# Mutating a nanobody against the lactose-specific IIa component

The target is the lactose-specific IIa component of the PTS system from Lactobacillales.

Target sequence: MELGISRDQLTTISMNVILHAGNARDLNMSALDMLAKSDKDYDEIKRKMDSARKEINQAHKLQTDMIQLEANDKEVPFSVLFIHAQDTLMTITSEVMMTEKIVTILKNLEE

Starting nanobody, numbered sequentially rather than by an antibody scheme: QVQLQESGGGLVQPGGSLRLSCAASGFISSNSAMSWVRQAPEKGLEWVSTIIDGGLFTYYKDSVKGRFTVSRDNAKNTLYLQMNSLKPEDAAQYYCARLFIIDLSSGEFEILLRGQGTQVTVSS

This is the structural model for those sequences.
Amino acid sequence: MELGISRDQLTTISMNVILHAGNARDLNMSALDMLAKSDKDYDEIKRKMDSARKEINQAHKLQTDMIQLEANDKEVPFSVLFIHAQDTLMTITSEVMMTEKIVTILKNLEE
Amino acid sequence: QVQLQESGGGLVQPGGSLRLSCAASGFISSNSAMSWVRQAPEKGLEWVSTIIDGGLFTYYKDSVKGRFTVSRDNAKNTLYLQMNSLKPEDAAQYYCARLFIIDLSSGEFEILLRGQGTQVTVSS
């Protein structure tokens, strides 16, 4: 069996996935706080959401690299941390997507 | 806007202990990764420790394992580094930071956010 990645490398990738996901959540929560105000700056909200998406994309790229190793029949060690990192990323991605929908809804209601 | 402020540095004898604190002003989610890095005189920045998911997971540079403990008080939005059995090579300016870790074995990273740091001096 050919090992596709070391445990140390997998730990580093997992930490970076969690880091980028956390950055995205911070930006998303800041945007939600701005959406809760009566005088909303939609341009700044959009900039925050665009930045959150960039962070999510960075985390997804790391995840995709690991999927490609397994797709090429390389062994990827079992890691509870990596599973946690993927769960964290998916949860925060869902939060960002819902926030984007909330922005659309609020804009439509204010028209 | 998040700002980080380190404190708790000082002068200690070899074998002594110090506890560093990092207070965050502004929002940092409980699942954010936070790190300690350090810089000795005339040397580059060195990764020391990372805490993930509000303290659920902790990671350390090999040379500090068993001597240093990173922890976080989520309610106070404060990060700690308990340093025991301090050695002269631990003397450095210590920063709390958010990092992108490029290579764990070489210690290569990019700083996304850090404070001003706090000085740790180890001498007899």

All structures and outcomes here are computed predictions, not measurements.

## L99F+F100E

In the binder's CDR3, L99 grazes target L19, while F100 rests against target N16, L19 and H20. On the matter of L99F+F100E, predicted binding suffers, and the starting design remains the baseline. No reliable pose emerges. Trading an aromatic ring for a charge beside a leucine may be costly, but either mutation could be responsible.

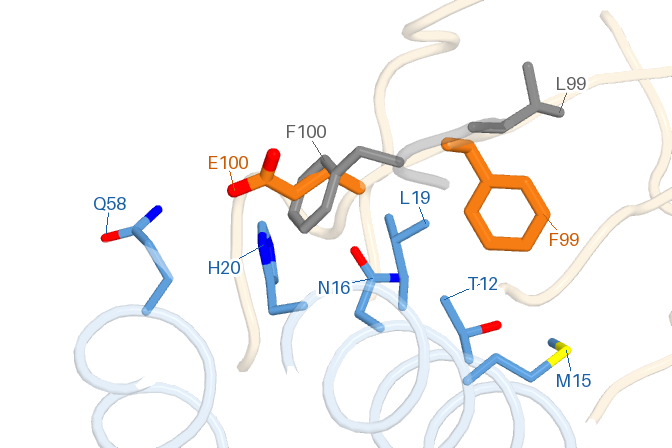
L99F+F100E near target N16, L19 and H20, with old side chains gray, new ones orange and target residues blue. Here and below, any dashes link polar atoms that lie close in one sampled model; the text counts only contacts that most of the models share.

## N31W+L99F

Binder N31, in CDR1, hydrogen-bonds to target R25, and binder L99 lies at the edge of target L19. The model's output for N31W+L99F is impaired binding, so the pair is dropped. The variant cannot be placed with confidence. Both mutations add bulk, and either might crowd its surroundings.

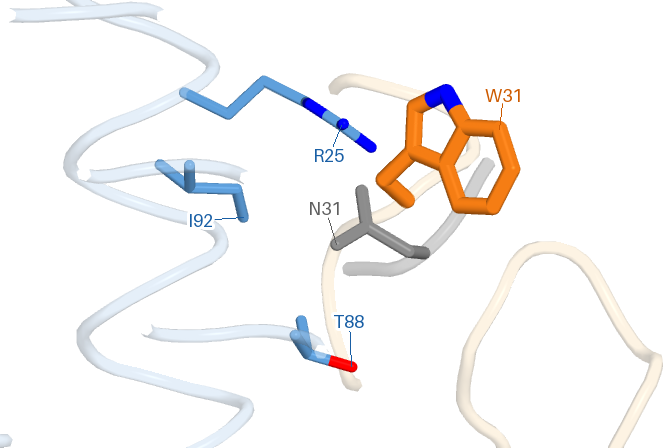
N31W with target R25, T88 and I92.

## F27W+I52T

F27 in CDR1 lies against target D26 and M29, and I52 in CDR2 against target M15 and I18. The model suggests that F27W+I52T leaves affinity lower than before, and the baseline stands. The new contacts are uncertain. Threonine may cover the hydrophobic patch poorly, or tryptophan may fit awkwardly.

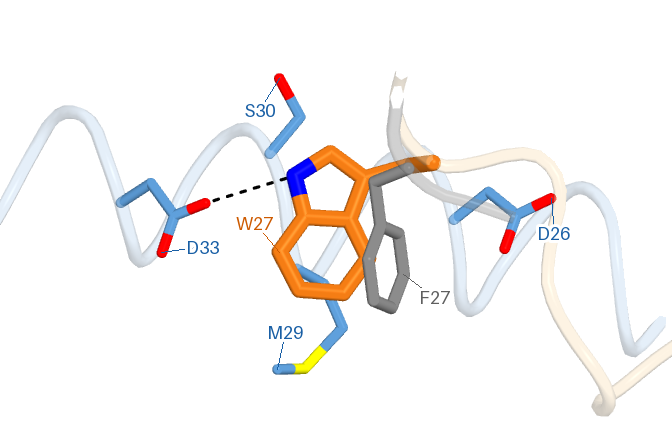
F27W with target D26, M29, S30 and D33.

## L99N+F100V

This variant replaces binder L99, which brushes target L19, and F100, whose ring spans target N16, L19 and H20. Think of L99N+F100V as a predicted downgrade to binding, and one that is not kept. Its pose is unresolved. Valine may be too short to replace the ring, though the polar asparagine could also unsettle CDR3.

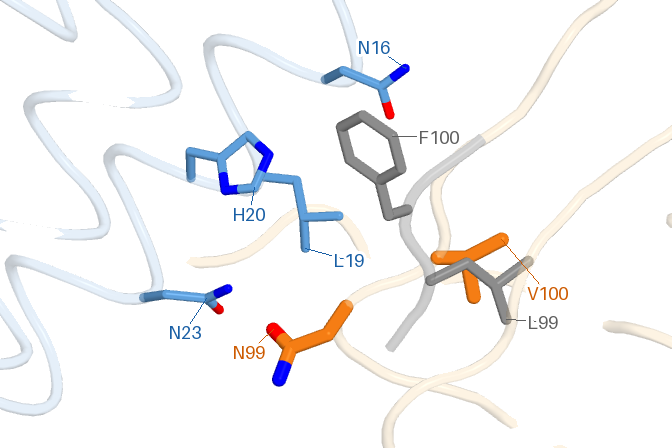
L99N+F100V with target N16, L19, H20 and N23.

## F57Y

The binder's F57, in CDR2, sits against target L81 and H84. As for F57Y, predicted binding is essentially unaffected, and the baseline keeps phenylalanine. Tyrosine meets the same residues, which suggests that the ring does the work and the hydroxyl adds little.

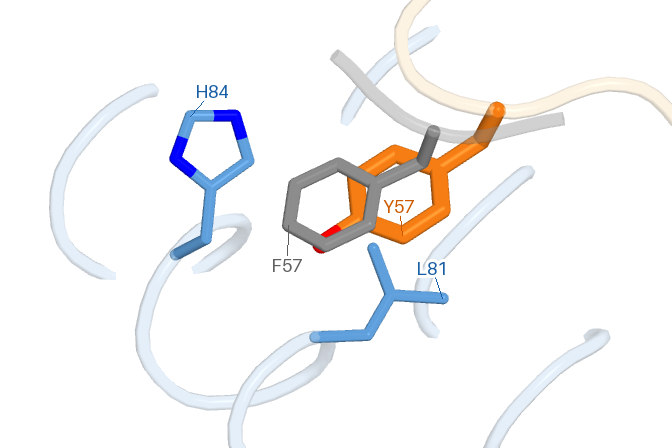
F57Y with target L81 and H84.

## Y59Q+L99W

Y59 in CDR2 covers target T11, M15 and L81, whereas binder L99 hardly reaches target L19. For Y59Q+L99W, the model returns impaired binding, so neither mutation is retained. There is no dependable structure to inspect. Glutamine may be a poor substitute for a broad ring on this largely nonpolar surface, and tryptophan may not fit at position 99.

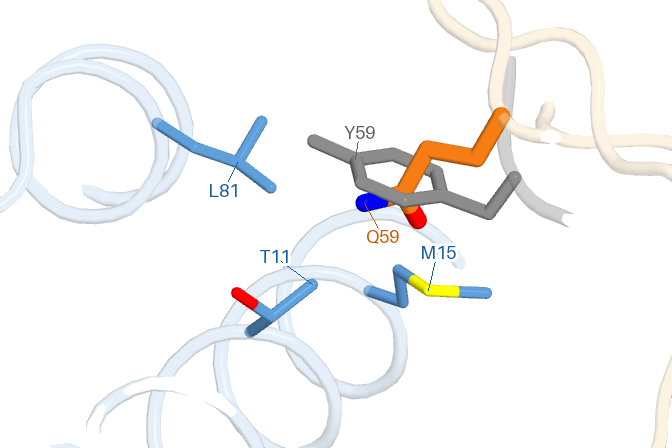
Y59Q with target T11, M15 and L81.

## I101D

I101 in CDR3 contacts target T12 and M15, and its backbone hydrogen-bonds to target N16. The model suggests that I101D leaves affinity about where it was, so isoleucine stays.

Aspartate only skims target N16 and H20. Binder F100 loses target N16, and binder L112 loses target L19. However, binder I102 takes over the backbone bond to target N16 and meets L19, while binder L104 reaches target M15. The loop appears to compensate by rearranging.

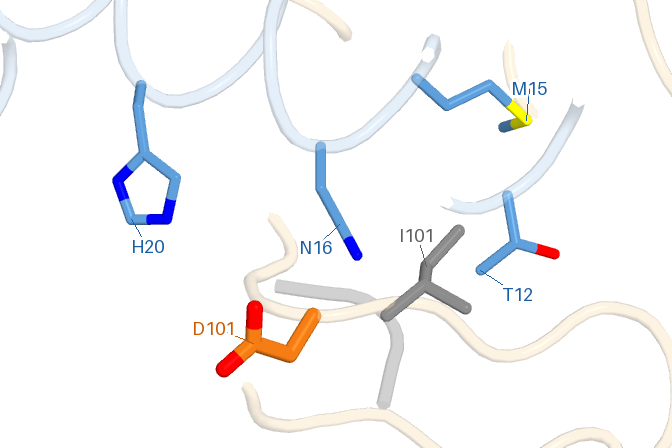
I101D with target T12, M15, N16 and H20.

## A33I

Binder A33, in CDR1, makes only marginal contact with target L19. Think of A33I as a downgrade to modelled binding, which leaves alanine in place. No trustworthy pose results, but this lone mutation isolates the position. A plausible reading is that there is too little room for a branched side chain.

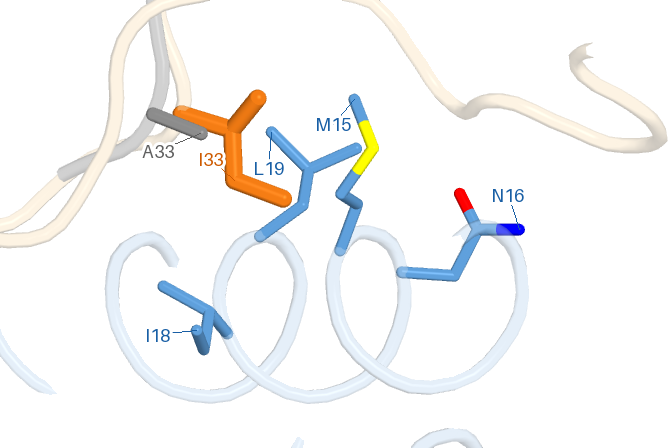
A33I laid onto the baseline's pose, with target M15, N16, I18 and L19.

## S32D+I52L

S32 in CDR1 lightly touches target G22 and D26, while binder I52 leans on target M15 and I18. With S32D+I52L, computed binding suffers, and the baseline holds. The variant has no clear placement. The new aspartate could be repelled by target D26, or leucine could lack the shape that suits position 52.

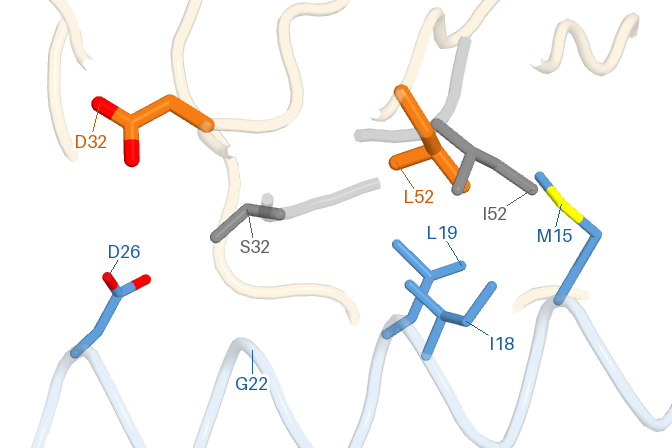
S32D+I52L with target M15, I18, L19, G22 and D26.

## D53T+L99V

D53 in CDR2 rests on target H84 and hydrogen-bonds to it, while binder L99 just reaches target L19. The model reports impaired binding for D53T+L99V, and the pair is discarded. Its contacts cannot be assigned reliably. Threonine might disturb the histidine bond, but the recurring losses with L99 mutations hint that this leucine supports the binder's own structure.

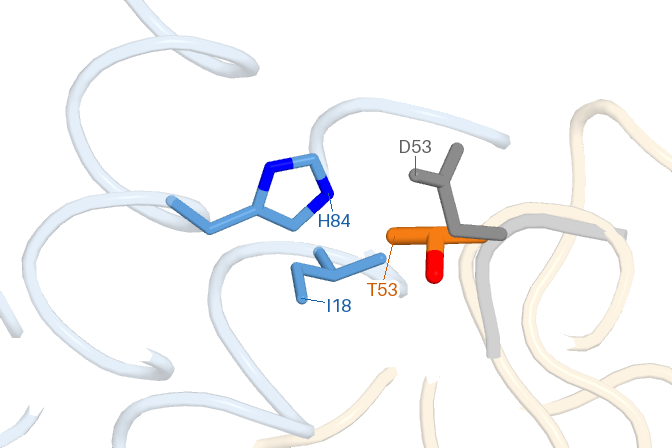
D53T laid onto the baseline's pose, with target I18 and H84.

## S32Q+D53N

Binder S32 sits at the fringe of target G22 and D26, and binder D53 bonds to target H84. According to the model, S32Q+D53N leaves affinity roughly where it was, and the baseline is unchanged.

Q32 lies against target L19 and G22 and hydrogen-bonds to N23. N53 still touches target H84 but lacks the hydrogen bond, and binder F100 loses target H20. The gains and losses may cancel.

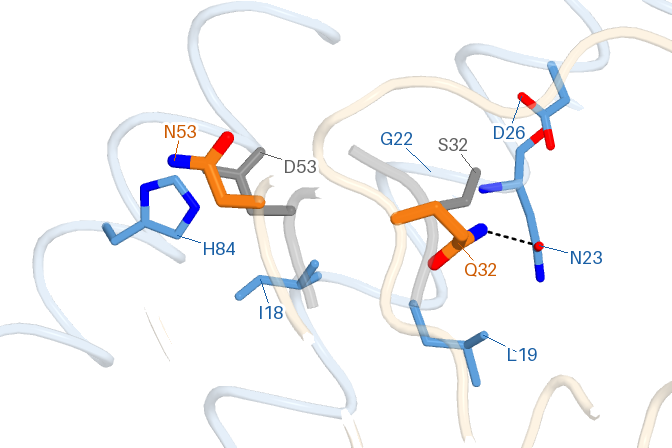
S32Q+D53N with target L19, G22, N23, D26 and H84.

## N31D+L99M

Binder N31 forms a hydrogen bond with target R25, and binder L99 scarcely meets target L19. Think of N31D+L99M as an expected downgrade to binding, so it is set aside. No firm pose shows whether aspartate pairs with the arginine. Replacing L99 is again a suspect, although its effect has not been isolated.

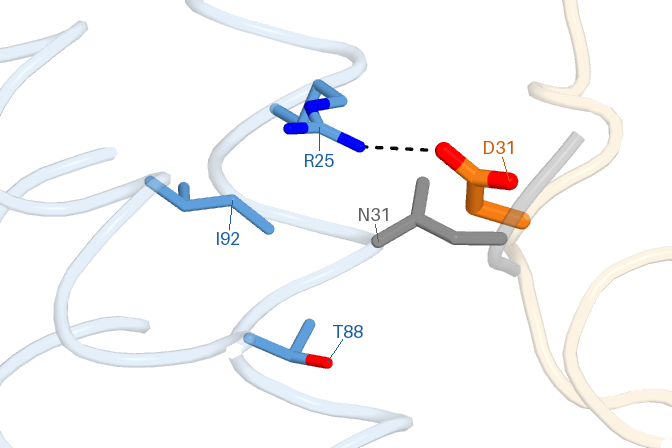
N31D with target R25, T88 and I92.

## S32P+F100Y

Binder S32 has only glancing contact with target G22 and D26, while binder F100 covers target N16, L19 and H20. The model's output for S32P+F100Y is improved binding, and this variant becomes the baseline.

P32 nestles against target I18 and G22, Y100 retains target N16 and L19, and binder L104 gains target T11. Proline may stiffen CDR1 and fill the space that glycine leaves on the target helix, but its contribution cannot be separated from tyrosine's.

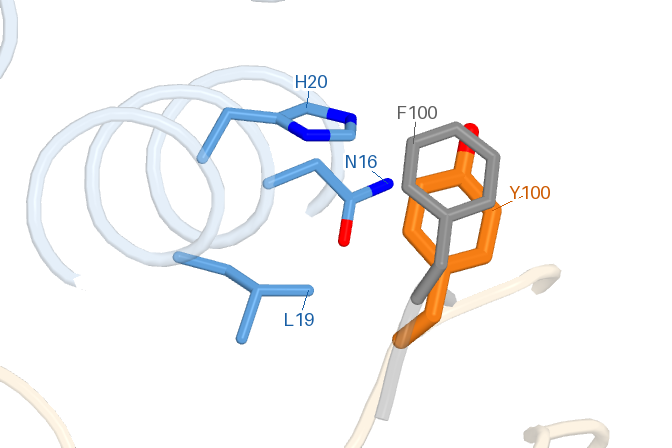
F100Y with target N16, L19 and H20.

## Y59W

Binder Y59 lies across target T11, M15 and L81. The model suggests that Y59W leaves affinity much as before, so tyrosine stays. Tryptophan covers the same patch, while binder F27 loses contact with target D26. Either aromatic seems adequate here, with no evident reward for extra size.

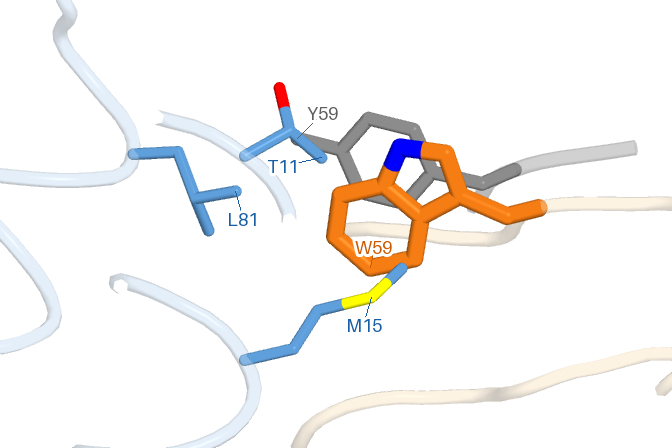
Y59W with target T11, M15 and L81.

## S30Y

In the current baseline, the binder's S30, in CDR1, touches target R25 and hydrogen-bonds to D26. Think of S30Y as neutral for predicted binding; it is not carried forward. Tyrosine keeps target R25 and reaches M29 but gives up the hydrogen bond, perhaps an even exchange.

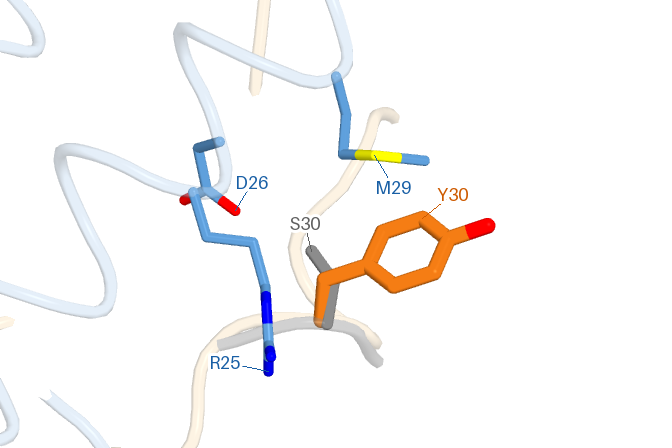
Binder S30Y with target R25, D26 and M29.

## P32E+R98D

Binder P32 sits on target I18 and G22. R98, in CDR3, hydrogen-bonds to target N23 and forms a salt bridge with D26. On the matter of P32E+R98D, predicted binding suffers severely, and the baseline stands.

The model finds no convincing pose. The pair removes both proline and a favorable positive charge, and would put two acids near target D26. Repulsion is a likely contributor, though each mutation's share is unknown.

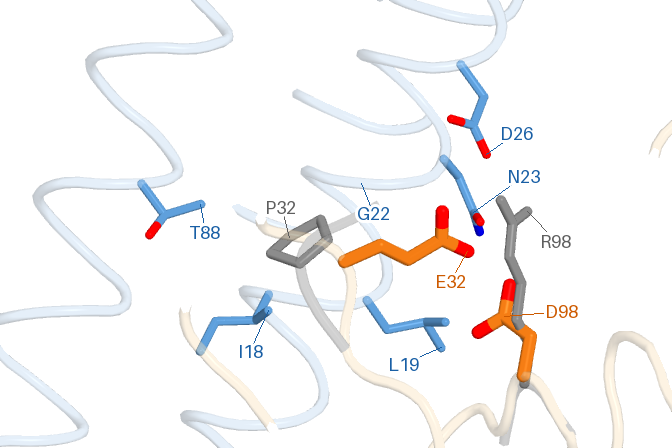
P32E+R98D laid onto the baseline's pose, with target I18, G22, N23 and D26.

## D53R

Binder D53 holds a hydrogen bond to target H84. For D53R, the model returns impaired binding, so aspartate remains. Arginine also bonds to that histidine and presses against it, and binder I52 gains contact with target M15. These contacts do not explain the loss.

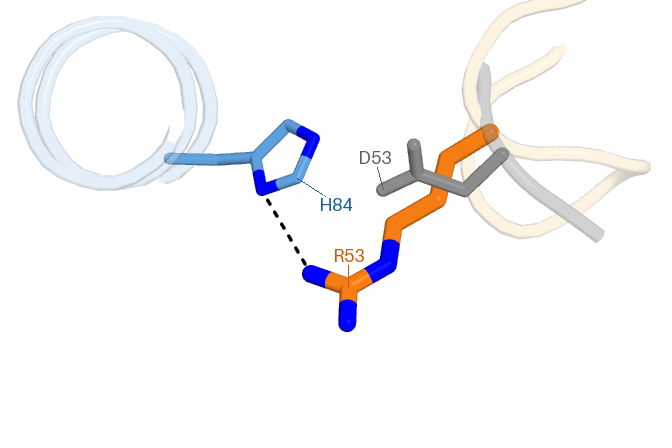
D53R with target H84.

## F27L+N31Y

Binder F27 now lies along target D26, M29, S30 and D33, and binder N31 touches target G22. The model suggests that F27L+N31Y leaves affinity higher than before, and both mutations join the baseline.

L27 makes no persistent target contact, whereas Y31 rests on target D26 and hydrogen-bonds to it. Binder R98 exchanges its salt bridge for a hydrogen bond to the backbone of target L19. Tyrosine may give CDR1 a better foothold, but neither mutation is tested alone.

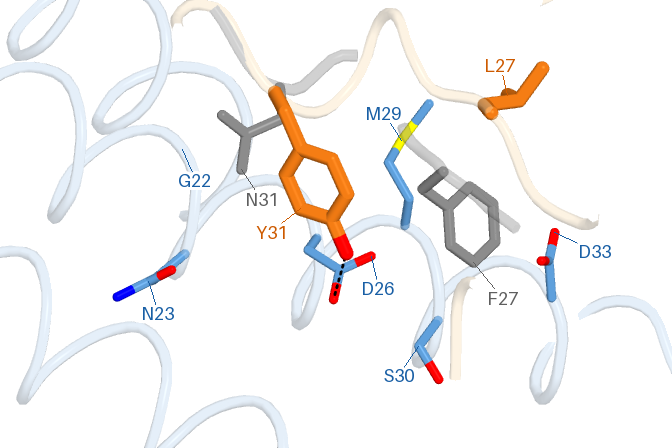
F27L+N31Y with target G22, N23, D26, M29, S30 and D33.

## I101R

Binder I101 meets target T12 and M15 and bonds through its backbone to N16. Think of I101R as a predicted upgrade to binding, which makes it the new baseline.

Arginine itself only brushes target N16 and L19. Binder R98 regains its salt bridge and packing with target D26, and binder I102 settles on target M15. Meanwhile, the hydrogen bonds from binder Y31 to target D26 and binder R98 to target L19 disappear, and binder Y100 leaves target N16. The benefit seems indirect, perhaps a loop arrangement that arginine encourages and aspartate does not.

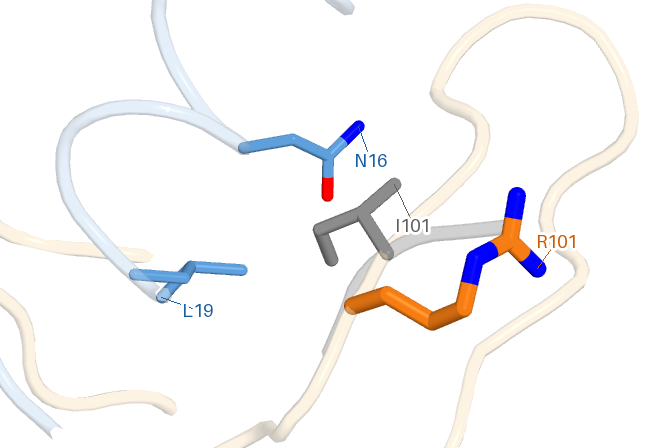
I101R with target N16 and L19, the previous binder laid onto the new pose.

## The resulting nanobody

The best design overall carries F27L+N31Y+S32P+F100Y+I101R. Its predicted binding is far better than the starting design's, and its modelled interface is moderately confident.

Final sequence: QVQLQESGGGLVQPGGSLRLSCAASGLISSYPAMSWVRQAPEKGLEWVSTIIDGGLFTYYKDSVKGRFTVSRDNAKNTLYLQMNSLKPEDAAQYYCARLYRIDLSSGEFEILLRGQGTQVTVSS

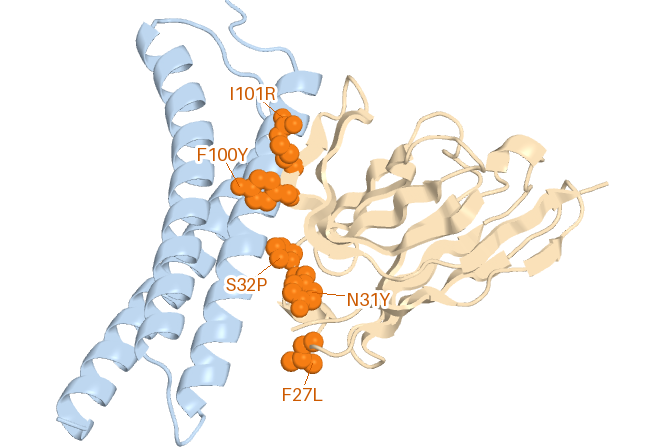
The final complex, with the target pale blue, the binder pale orange and the mutated side chains as orange spheres.

## What this target wants from a binder

The predictions favor nonpolar coverage of target M15, I18 and L81, supplied by binder T50, I52, F57, Y59 and I102. Aromatic rings suit binder positions 57 and 59, with no gain from enlarging them. Beside target H84, binder D53 fares better than arginine, and asparagine is tolerated alongside S32Q.

Around target G22 and D26, the favored combination is a positive R98, a compact P32 and an aromatic Y31 on the binder, although P32 arrives together with Y100, and Y31 with L27. In CDR3, the predictions favor an aromatic at 100, near target H20, and arginine at 101, while the backbones of binder I102 and L104 bond to target N16 and T12, respectively.

The predictions argue against bulk at binder position 33 and, most strongly, against acids at 32 and 98 together. On the weaker evidence of paired mutations, they also discourage replacing binder I52 or L99, or removing the rings at 59 and 100.